# Fitting a minibinder to a KTSC domain

How does a binder cover exposed hydrophobic side chains while satisfying the hydroxyls, backbone groups and charges around them? That is the problem posed by this site on a KTSC domain-containing protein from Rhizobiaceae.

Target sequence: MHRIAVSSRLIAEIAYDPDRQHLDVTFQDGVVRELAQVPTKTVSGLLTATSPGSYYMTYIRKVFPRRDGTAASQSARTA

Starting binder, 91 residues: EYFIFGRKVIFEEGDDAINMFLRDDDGDPFMAASWNKKKKKIEGKFDEDVFKFLDSRGIDRSKFKSDKDAYNFLIEELKKAYEKYEKEKNQ

Structure prediction before any mutation:
């Protein structure tokens, strides 16, 4: 994942995996939103927006599905 | 610092608006309203985020005559917070 600090009163940083299209948004209070199916173009838009918070609310929040990490937990099973 | 119903109002300036965000205790943030720089008025979204927020703060929505009255109550509180924010920003 690529971790990028965001200049925003709302968003502190993001972490993005372009191969999996996973986007983690960390807000200034430490809450994290984990999203899937987020295109690279959308992430680039967030990073160039004058108000990243508004961009997130308009183009990201409620647009892309949440992930819960269930696939990672399943992959960690061992014999 | 600006608070409504015990929650901090977060202000973020954009090109056409000053955006105002809120969150409840266990939710992600939402955009509660914006100051529209061209129209010079507060605009908000009348949607489920507002009502989830009011519920989380223990506001008894049944005391309002309608969901729109509850929404307008929140918008008036945000107007007060914005006016204070703008006054301090311009000093």

All structures and binding effects here are computed, not measured, and may be mistaken. Each variant mutates the current lead, meaning the best binder so far, initially the starting design.

## Leucine in place of Asn19, lysine in place of Pro29, leucine in place of Phe30

Asn19 hydrogen-bonds to target Ser51. Pro29 nestles against target Leu10, Phe27 and Met57, while Phe30 grazes target Met57 and Arg61. Does this variant gain or lose affinity?

Result: It loses much of its predicted affinity, and no reliable pose emerges. Lysine may suit the hydrophobic patch poorly, though the mutations are not separated.

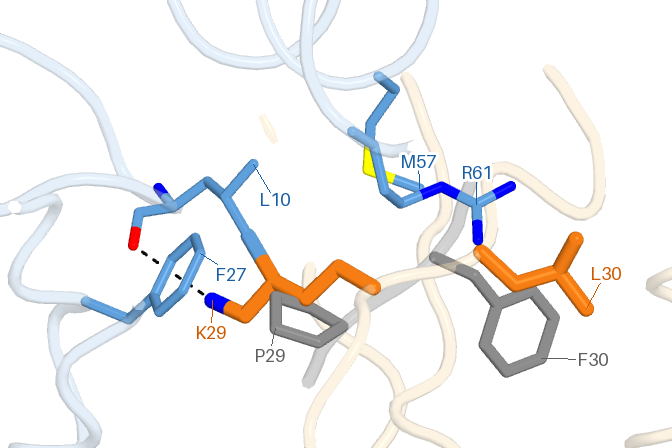
Lysine and leucine in place of Pro29 and Phe30 (old side chains gray, new orange), near target Leu10, Phe27, Met57 and Arg61 (blue). Here and below, any dashes link polar atoms that lie close in one sampled model; the text goes by what most predictions agree on, which may be fewer bonds.

## Glutamate in place of Asp28, arginine in place of Phe30, glycine in place of Asp49

Asp28 forms salt bridges with target Arg33 and Arg61, as helical Asp49 does with target Arg61 and Lys62. Phe30 makes only glancing contact. Are these mutations worth making?

Result: Probably not; binding is predicted to fall sharply, with no dependable pose. Removing an acid and adding arginine near a basic patch may spoil the charge match.

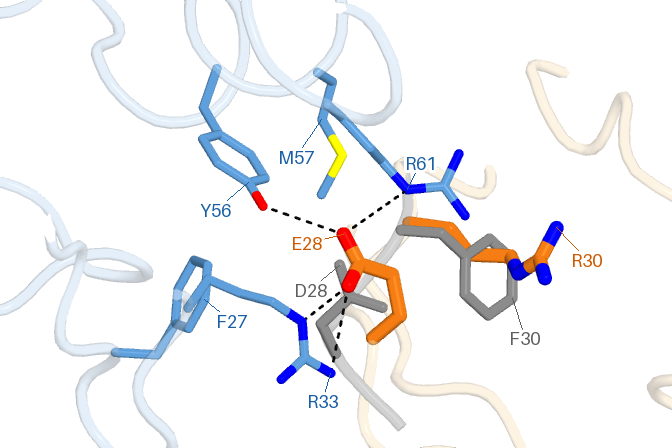
Glutamate and arginine in place of Asp28 and Phe30, near target Arg33, Met57 and Arg61.

## Methionine in place of Phe21, glutamate in place of Asp28, aspartate in place of Glu48

Phe21, on strand 3, covers target Leu10, Gly53, Ser54 and Met57. Asp28 pairs with target arginines, and Glu48 brushes target Lys62. Would this variant be a poorer binder?

Result: Yes, a far poorer one is predicted. Glu28 keeps the salt bridges, Asp48 makes no lasting contact, and Met21 loses target Ser54. A flexible chain may cover this surface less well than a flat ring.

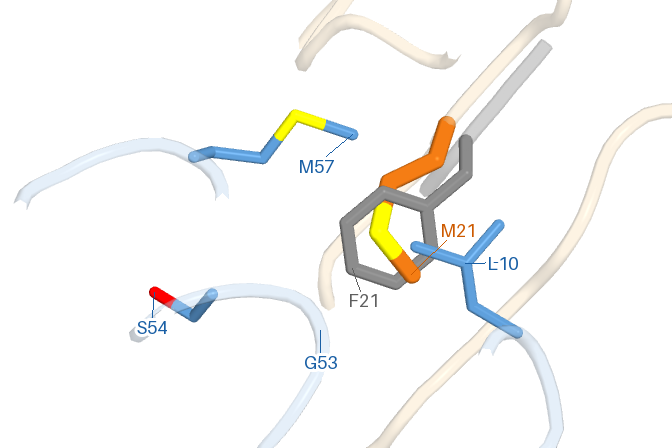
Methionine in place of Phe21, near target Leu10, Gly53, Ser54 and Met57.

## Leucine in place of Met31, threonine in place of Lys45, aspartate in place of Ser56

Met31, on strand 4, rests against target Ser54 and Met57; the other two make no steady contact. Does affinity rise or fall?

Result: Predicted affinity falls. Leu31 only skims target Met57, but indirect effects of the other mutations could equally be responsible.

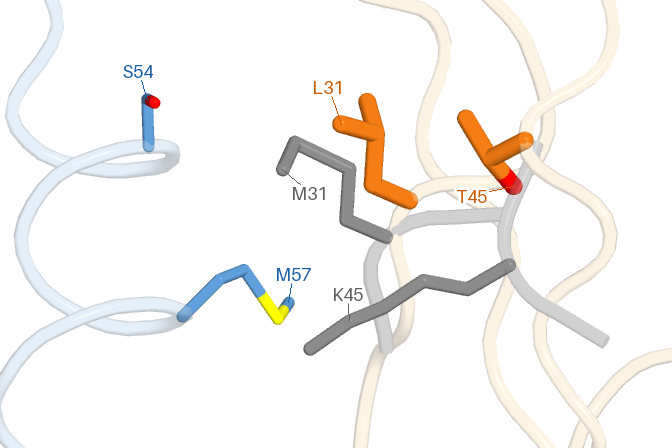
Leucine and threonine in place of Met31 and Lys45, with target Ser54 and Met57.

## Lysine in place of Arg23, glutamate in place of Asp28

Arg23 forms a salt bridge with target Asp29, and Asp28 with target Arg33 and Arg61. Are these swaps worthwhile?

Result: Not for binding; little change is expected, and the current lead stays. Both mutations preserve charge and salt bridges, which probably explains the tolerance.

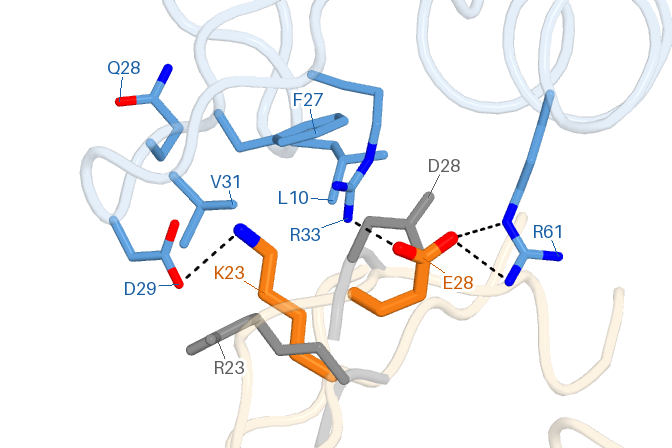
Lysine and glutamate in place of Arg23 and Asp28, near target Asp29, Arg33 and Arg61.

## Glutamate in place of Arg23, leucine in place of Met31

Arg23 pairs with target Asp29, while Met31 touches target Ser54 and Met57. Suppose both change: would binding suffer?

Result: No, it is predicted to be about as good, and the current lead stays. Leu31 contacts target Met57, and Glu23 puts a like charge beside target Asp29. The original salt bridge seems dispensable, and leucine at 31 is not always harmful.

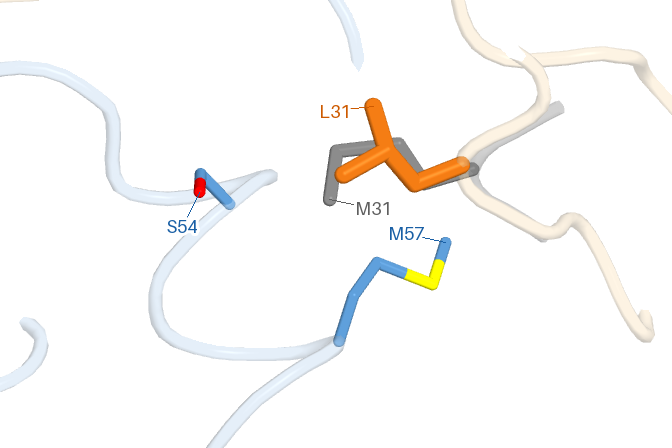
Leucine in place of Met31, near target Ser54 and Met57.

## Glutamine in place of Glu12, aspartate in place of Glu13, glutamate in place of Asp15

Glu12, on strand 2, hydrogen-bonds to target Ser8 and Ser51 and the backbone of target Arg9 and Gly53. Glu13 grazes target Thr50 and Ser51; Asp15 hydrogen-bonds to that threonine. Is affinity gained or lost?

Result: A large loss is predicted. Gln12 keeps the serine bonds but loses the backbone ones, positions 13 and 15 disengage, and binder Asn19 and Phe21 shed contacts. Backbone NH groups may favor a carboxylate, which accepts hydrogen bonds at both oxygens.

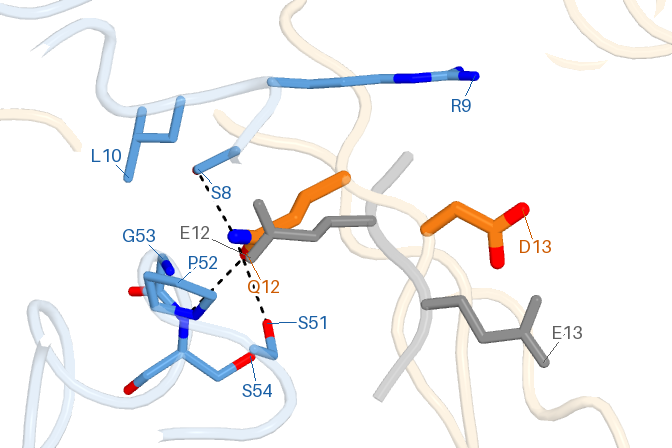
Glutamine and aspartate in place of Glu12 and Glu13, near target Ser8, Arg9, Ser51 and Gly53.

## Lysine in place of Glu13, leucine in place of Gly14, histidine in place of Arg23

Glu13 and Gly14 lightly touch target Thr50 and Ser51, while Arg23 pairs with target Asp29. Is this combination worth it?

Result: Probably not; weaker binding is predicted. Leu14 meets target Ser51 and His23 hydrogen-bonds to target Asp29, but binder Glu12 loses its bonds to target Ser8 and Arg9. The neighboring mutations may displace it.

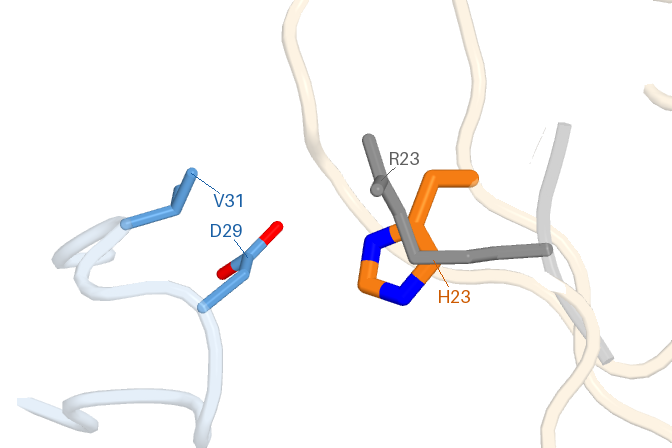
Histidine in place of Arg23, near target Asp29 and Val31.

## Glutamine in place of Glu13, histidine in place of Asp15, glutamine in place of Asp49

Glu13 and Asp15 lie by target Thr50, and Asp49 pairs with target Arg61 and Lys62. Would the binder be poorer without these acids?

Result: Yes, much poorer in the prediction, with no settled pose. Lost attraction to the basic patch is one plausible cause.

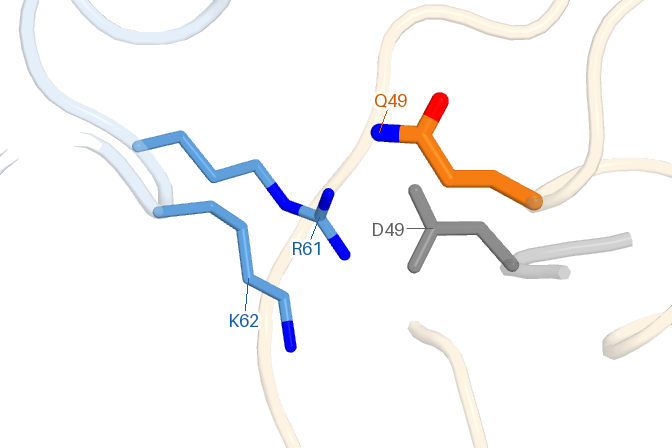
Glutamine in place of Asp49, near target Arg61 and Lys62.

## Leucine in place of Glu12, asparagine in place of Gly14

Glu12 bonds to target serines and backbone, while Gly14 skims target Thr50 and Ser51. Which way does affinity move?

Result: Computed affinity drops steeply, and the pose is uncertain. Leucine's side chain cannot hydrogen-bond, so it probably leaves those polar groups unsatisfied.

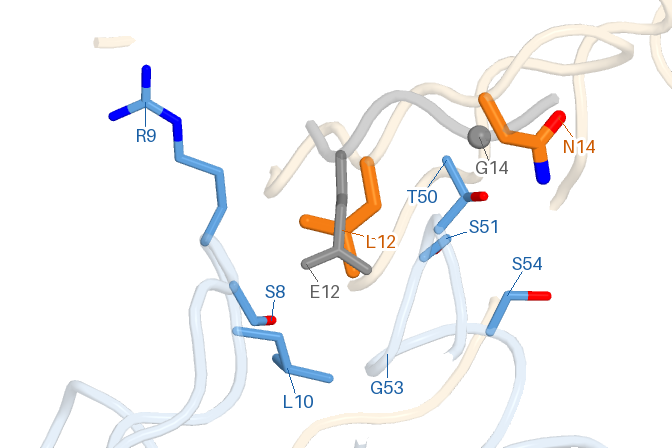
Leucine and asparagine in place of Glu12 and Gly14, laid onto the earlier design's pose near target Ser8, Thr50 and Ser51.

## Threonine in place of Ile18, tyrosine in place of Asn19

On strand 3, Ile18 has no steady target partner, and Asn19 hydrogen-bonds to target Ser51. Are these mutations worth having?

Result: Probably, yes. A gain in binding is predicted, and this variant becomes the current lead. Tyr19 lies against target Ser51 and Ser54, although binder Asp28 loses its bridge to target Arg61. The ring may cover these small residues well; Thr18 could also contribute.

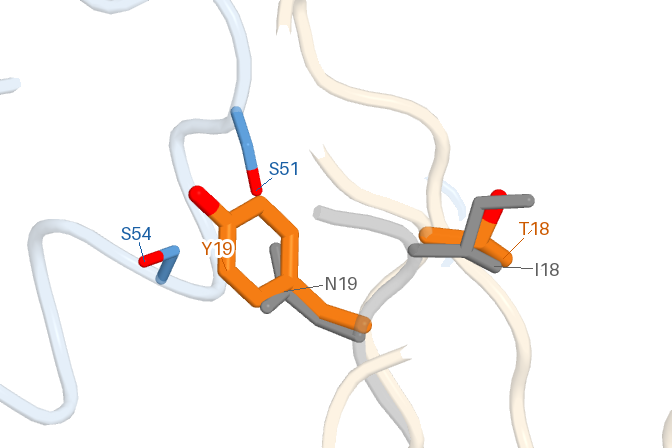
Threonine and tyrosine in place of Ile18 and Asn19, with target Ser51 and Ser54.

## Leucine in place of Glu12, alanine in place of Arg23

Glu12 holds its hydrogen-bond network around target Ser8 and Ser51, and Arg23 pairs with target Asp29. Would replacing both weaken binding?

Result: Yes, severely, according to the prediction, which yields no trustworthy pose. Since position 23 tolerates even charge reversal, losing Glu12 is the likelier cause.

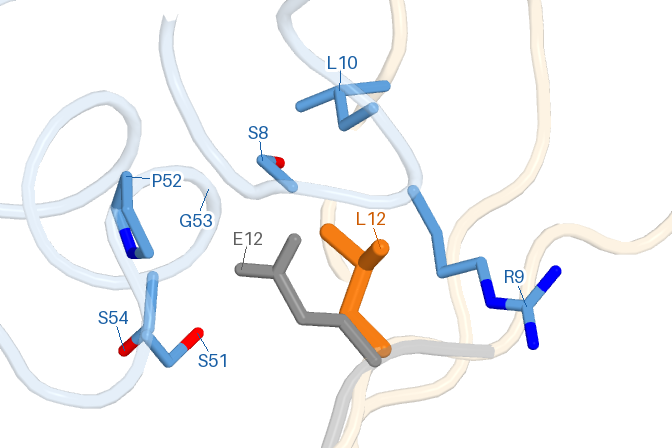
Leucine in place of Glu12, laid onto the earlier design's pose near target Ser8, Arg9, Ser51 and Gly53.

## Phenylalanine in place of Glu13, tryptophan in place of Phe21

Glu13 sits at the interface's edge, while Phe21 covers target Leu10, Gly53, Ser54 and Met57. Does this variant gain or lose affinity?

Result: It is predicted to lose heavily, with no convincing pose. Tryptophan may be too bulky here, though Phe13 could share the blame.

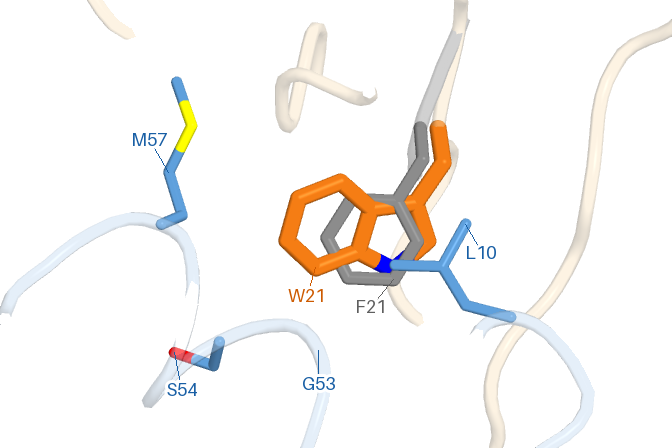
Tryptophan in place of Phe21, near target Leu10, Gly53, Ser54 and Met57.

## Glycine in place of Asp24, glutamate in place of Asp28, methionine in place of Phe73

Asp28 now pairs only with target Arg33; Asp24 and Phe73 make no lasting contact. Is this set worthwhile?

Result: Probably, yes. Stronger binding is expected, making this the current lead. Glu28 bridges target Arg33 and Arg61, perhaps through its longer reach. The same swap brings no gain alongside Lys23, so context or the accompanying mutations may matter.

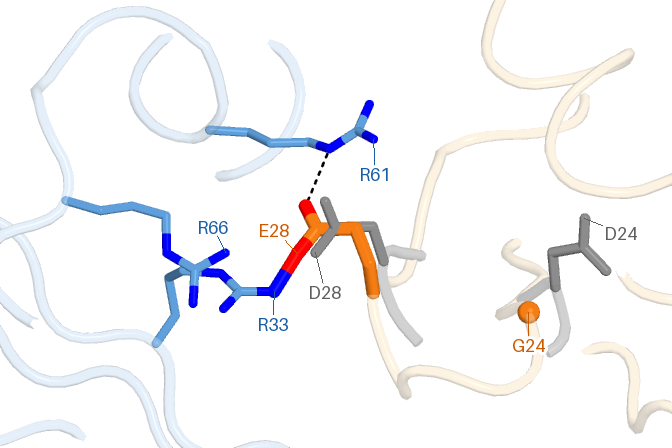
Glycine and glutamate in place of Asp24 and Asp28, with target Arg33, Arg61 and Arg66.

## Glutamine in place of Glu1, glutamate in place of Met31, alanine in place of Ser34

Of these, only Met31 steadily contacts the target, at Ser54 and Met57. Would this variant bind more poorly?

Result: No, it is predicted to bind better and becomes the current lead. Glu31 hydrogen-bonds to target Ser54 while still touching Met57. Binder Glu28 settles against target Arg61, and binder Asp15 loses its hydrogen bond to target Thr50. Glutamate's carbon stem and polar tip may suit this border, but its effect is not isolated.

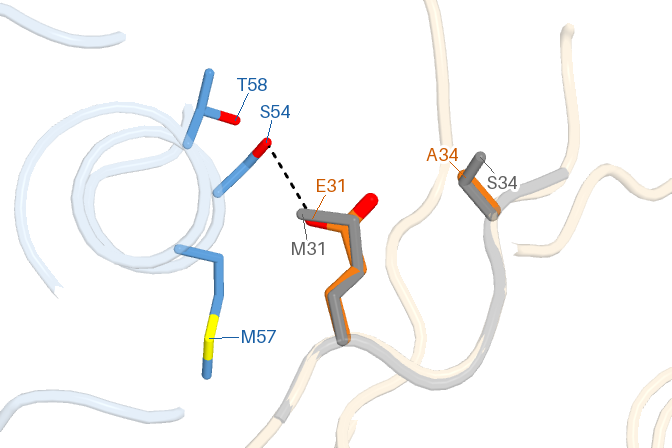
Glutamate and alanine in place of Met31 and Ser34, with target Ser54, Met57 and Thr58.

## Asparagine in place of Gly27, leucine in place of Ile42 and of Glu86

Gly27 brushes target Val31; the others have no steady target partners. Does affinity rise or fall?

Result: Modelled affinity falls. Asn27 presses against target Val31, but binder Pro29 loses target Leu10 and binder Glu48 loses its bridge to target Lys62. A side chain at 27 may nudge strand 4 out of position.

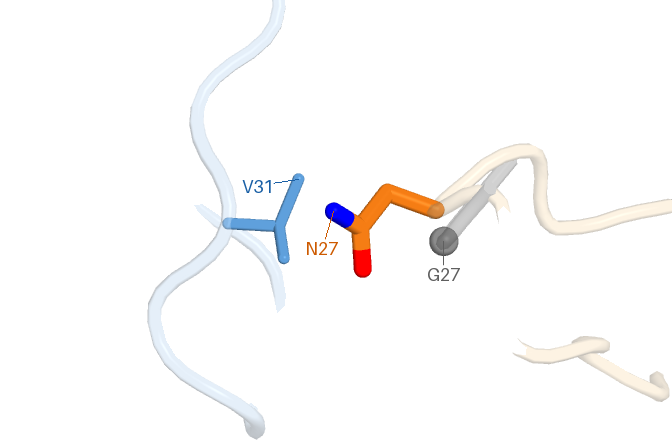
Asparagine in place of Gly27, near target Val31.

## Leucine in place of Phe5, alanine in place of Tyr71

Neither Phe5, in a loop, nor Tyr71, on helix 2, steadily touches the target. Is trimming them worth it?

Result: Not for binding; no real change is expected, and the current lead stays. Binder Glu31 and Glu48 lose their bonds to target Ser54 and Lys62, respectively, suggesting that neither bond is essential.

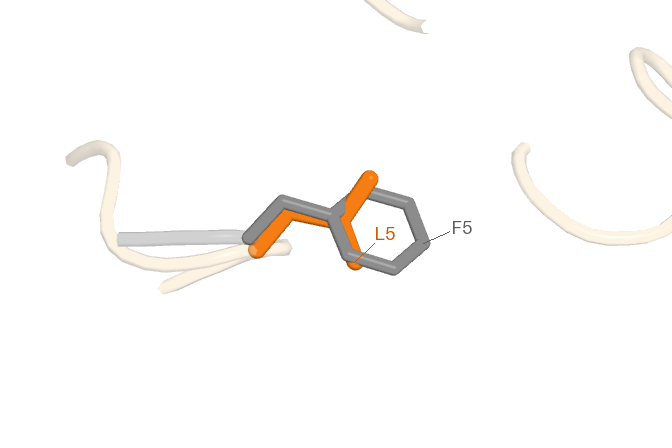
Leucine in place of Phe5, with no target residue near enough to draw.

## What this target wants

The best design carries Gln1, Thr18, Tyr19, Gly24, Glu28, Glu31, Ala34 and Met73. It is predicted to bind far better than the start, with a confidently modelled interface.

Final sequence: QYFIFGRKVIFEEGDDATYMFLRGDDGEPFEAAAWNKKKKKIEGKFDEDVFKFLDSRGIDRSKFKSDKDAYNMLIEELKKAYEKYEKEKNQ

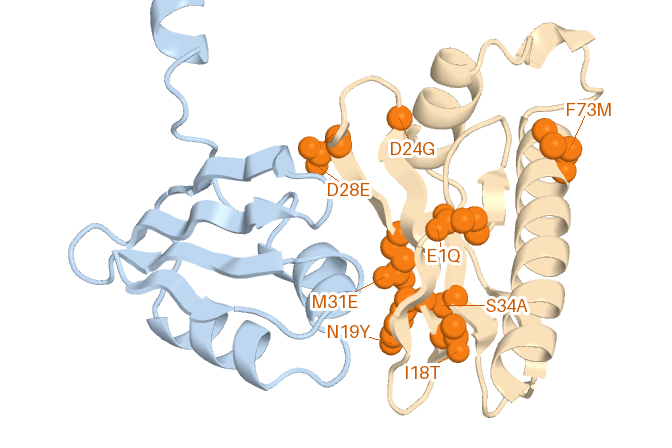
The final complex, with the target pale blue, the binder pale orange and side chains that differ from the start as orange spheres.

The predictions favor glutamate at binder position 12, bonding to target serines and backbone. Beside it, they favor a hydrophobic center of binder Ile10, Phe21 and Pro29 over target Leu10, Phe27 and Met57. Binder Tyr19 and Glu31 appear to suit the serine-rich border, while acids at 28 and 49 face target Arg33, Arg61 and Lys62. Binder position 23 tolerates either charge.

They argue against replacing Glu12, resizing Phe21, putting positive charge at 29 or 30, neutralizing Asp49, or adding side chains at Gly14 and Gly27. Because every variant combines mutations, each of these preferences remains an inference.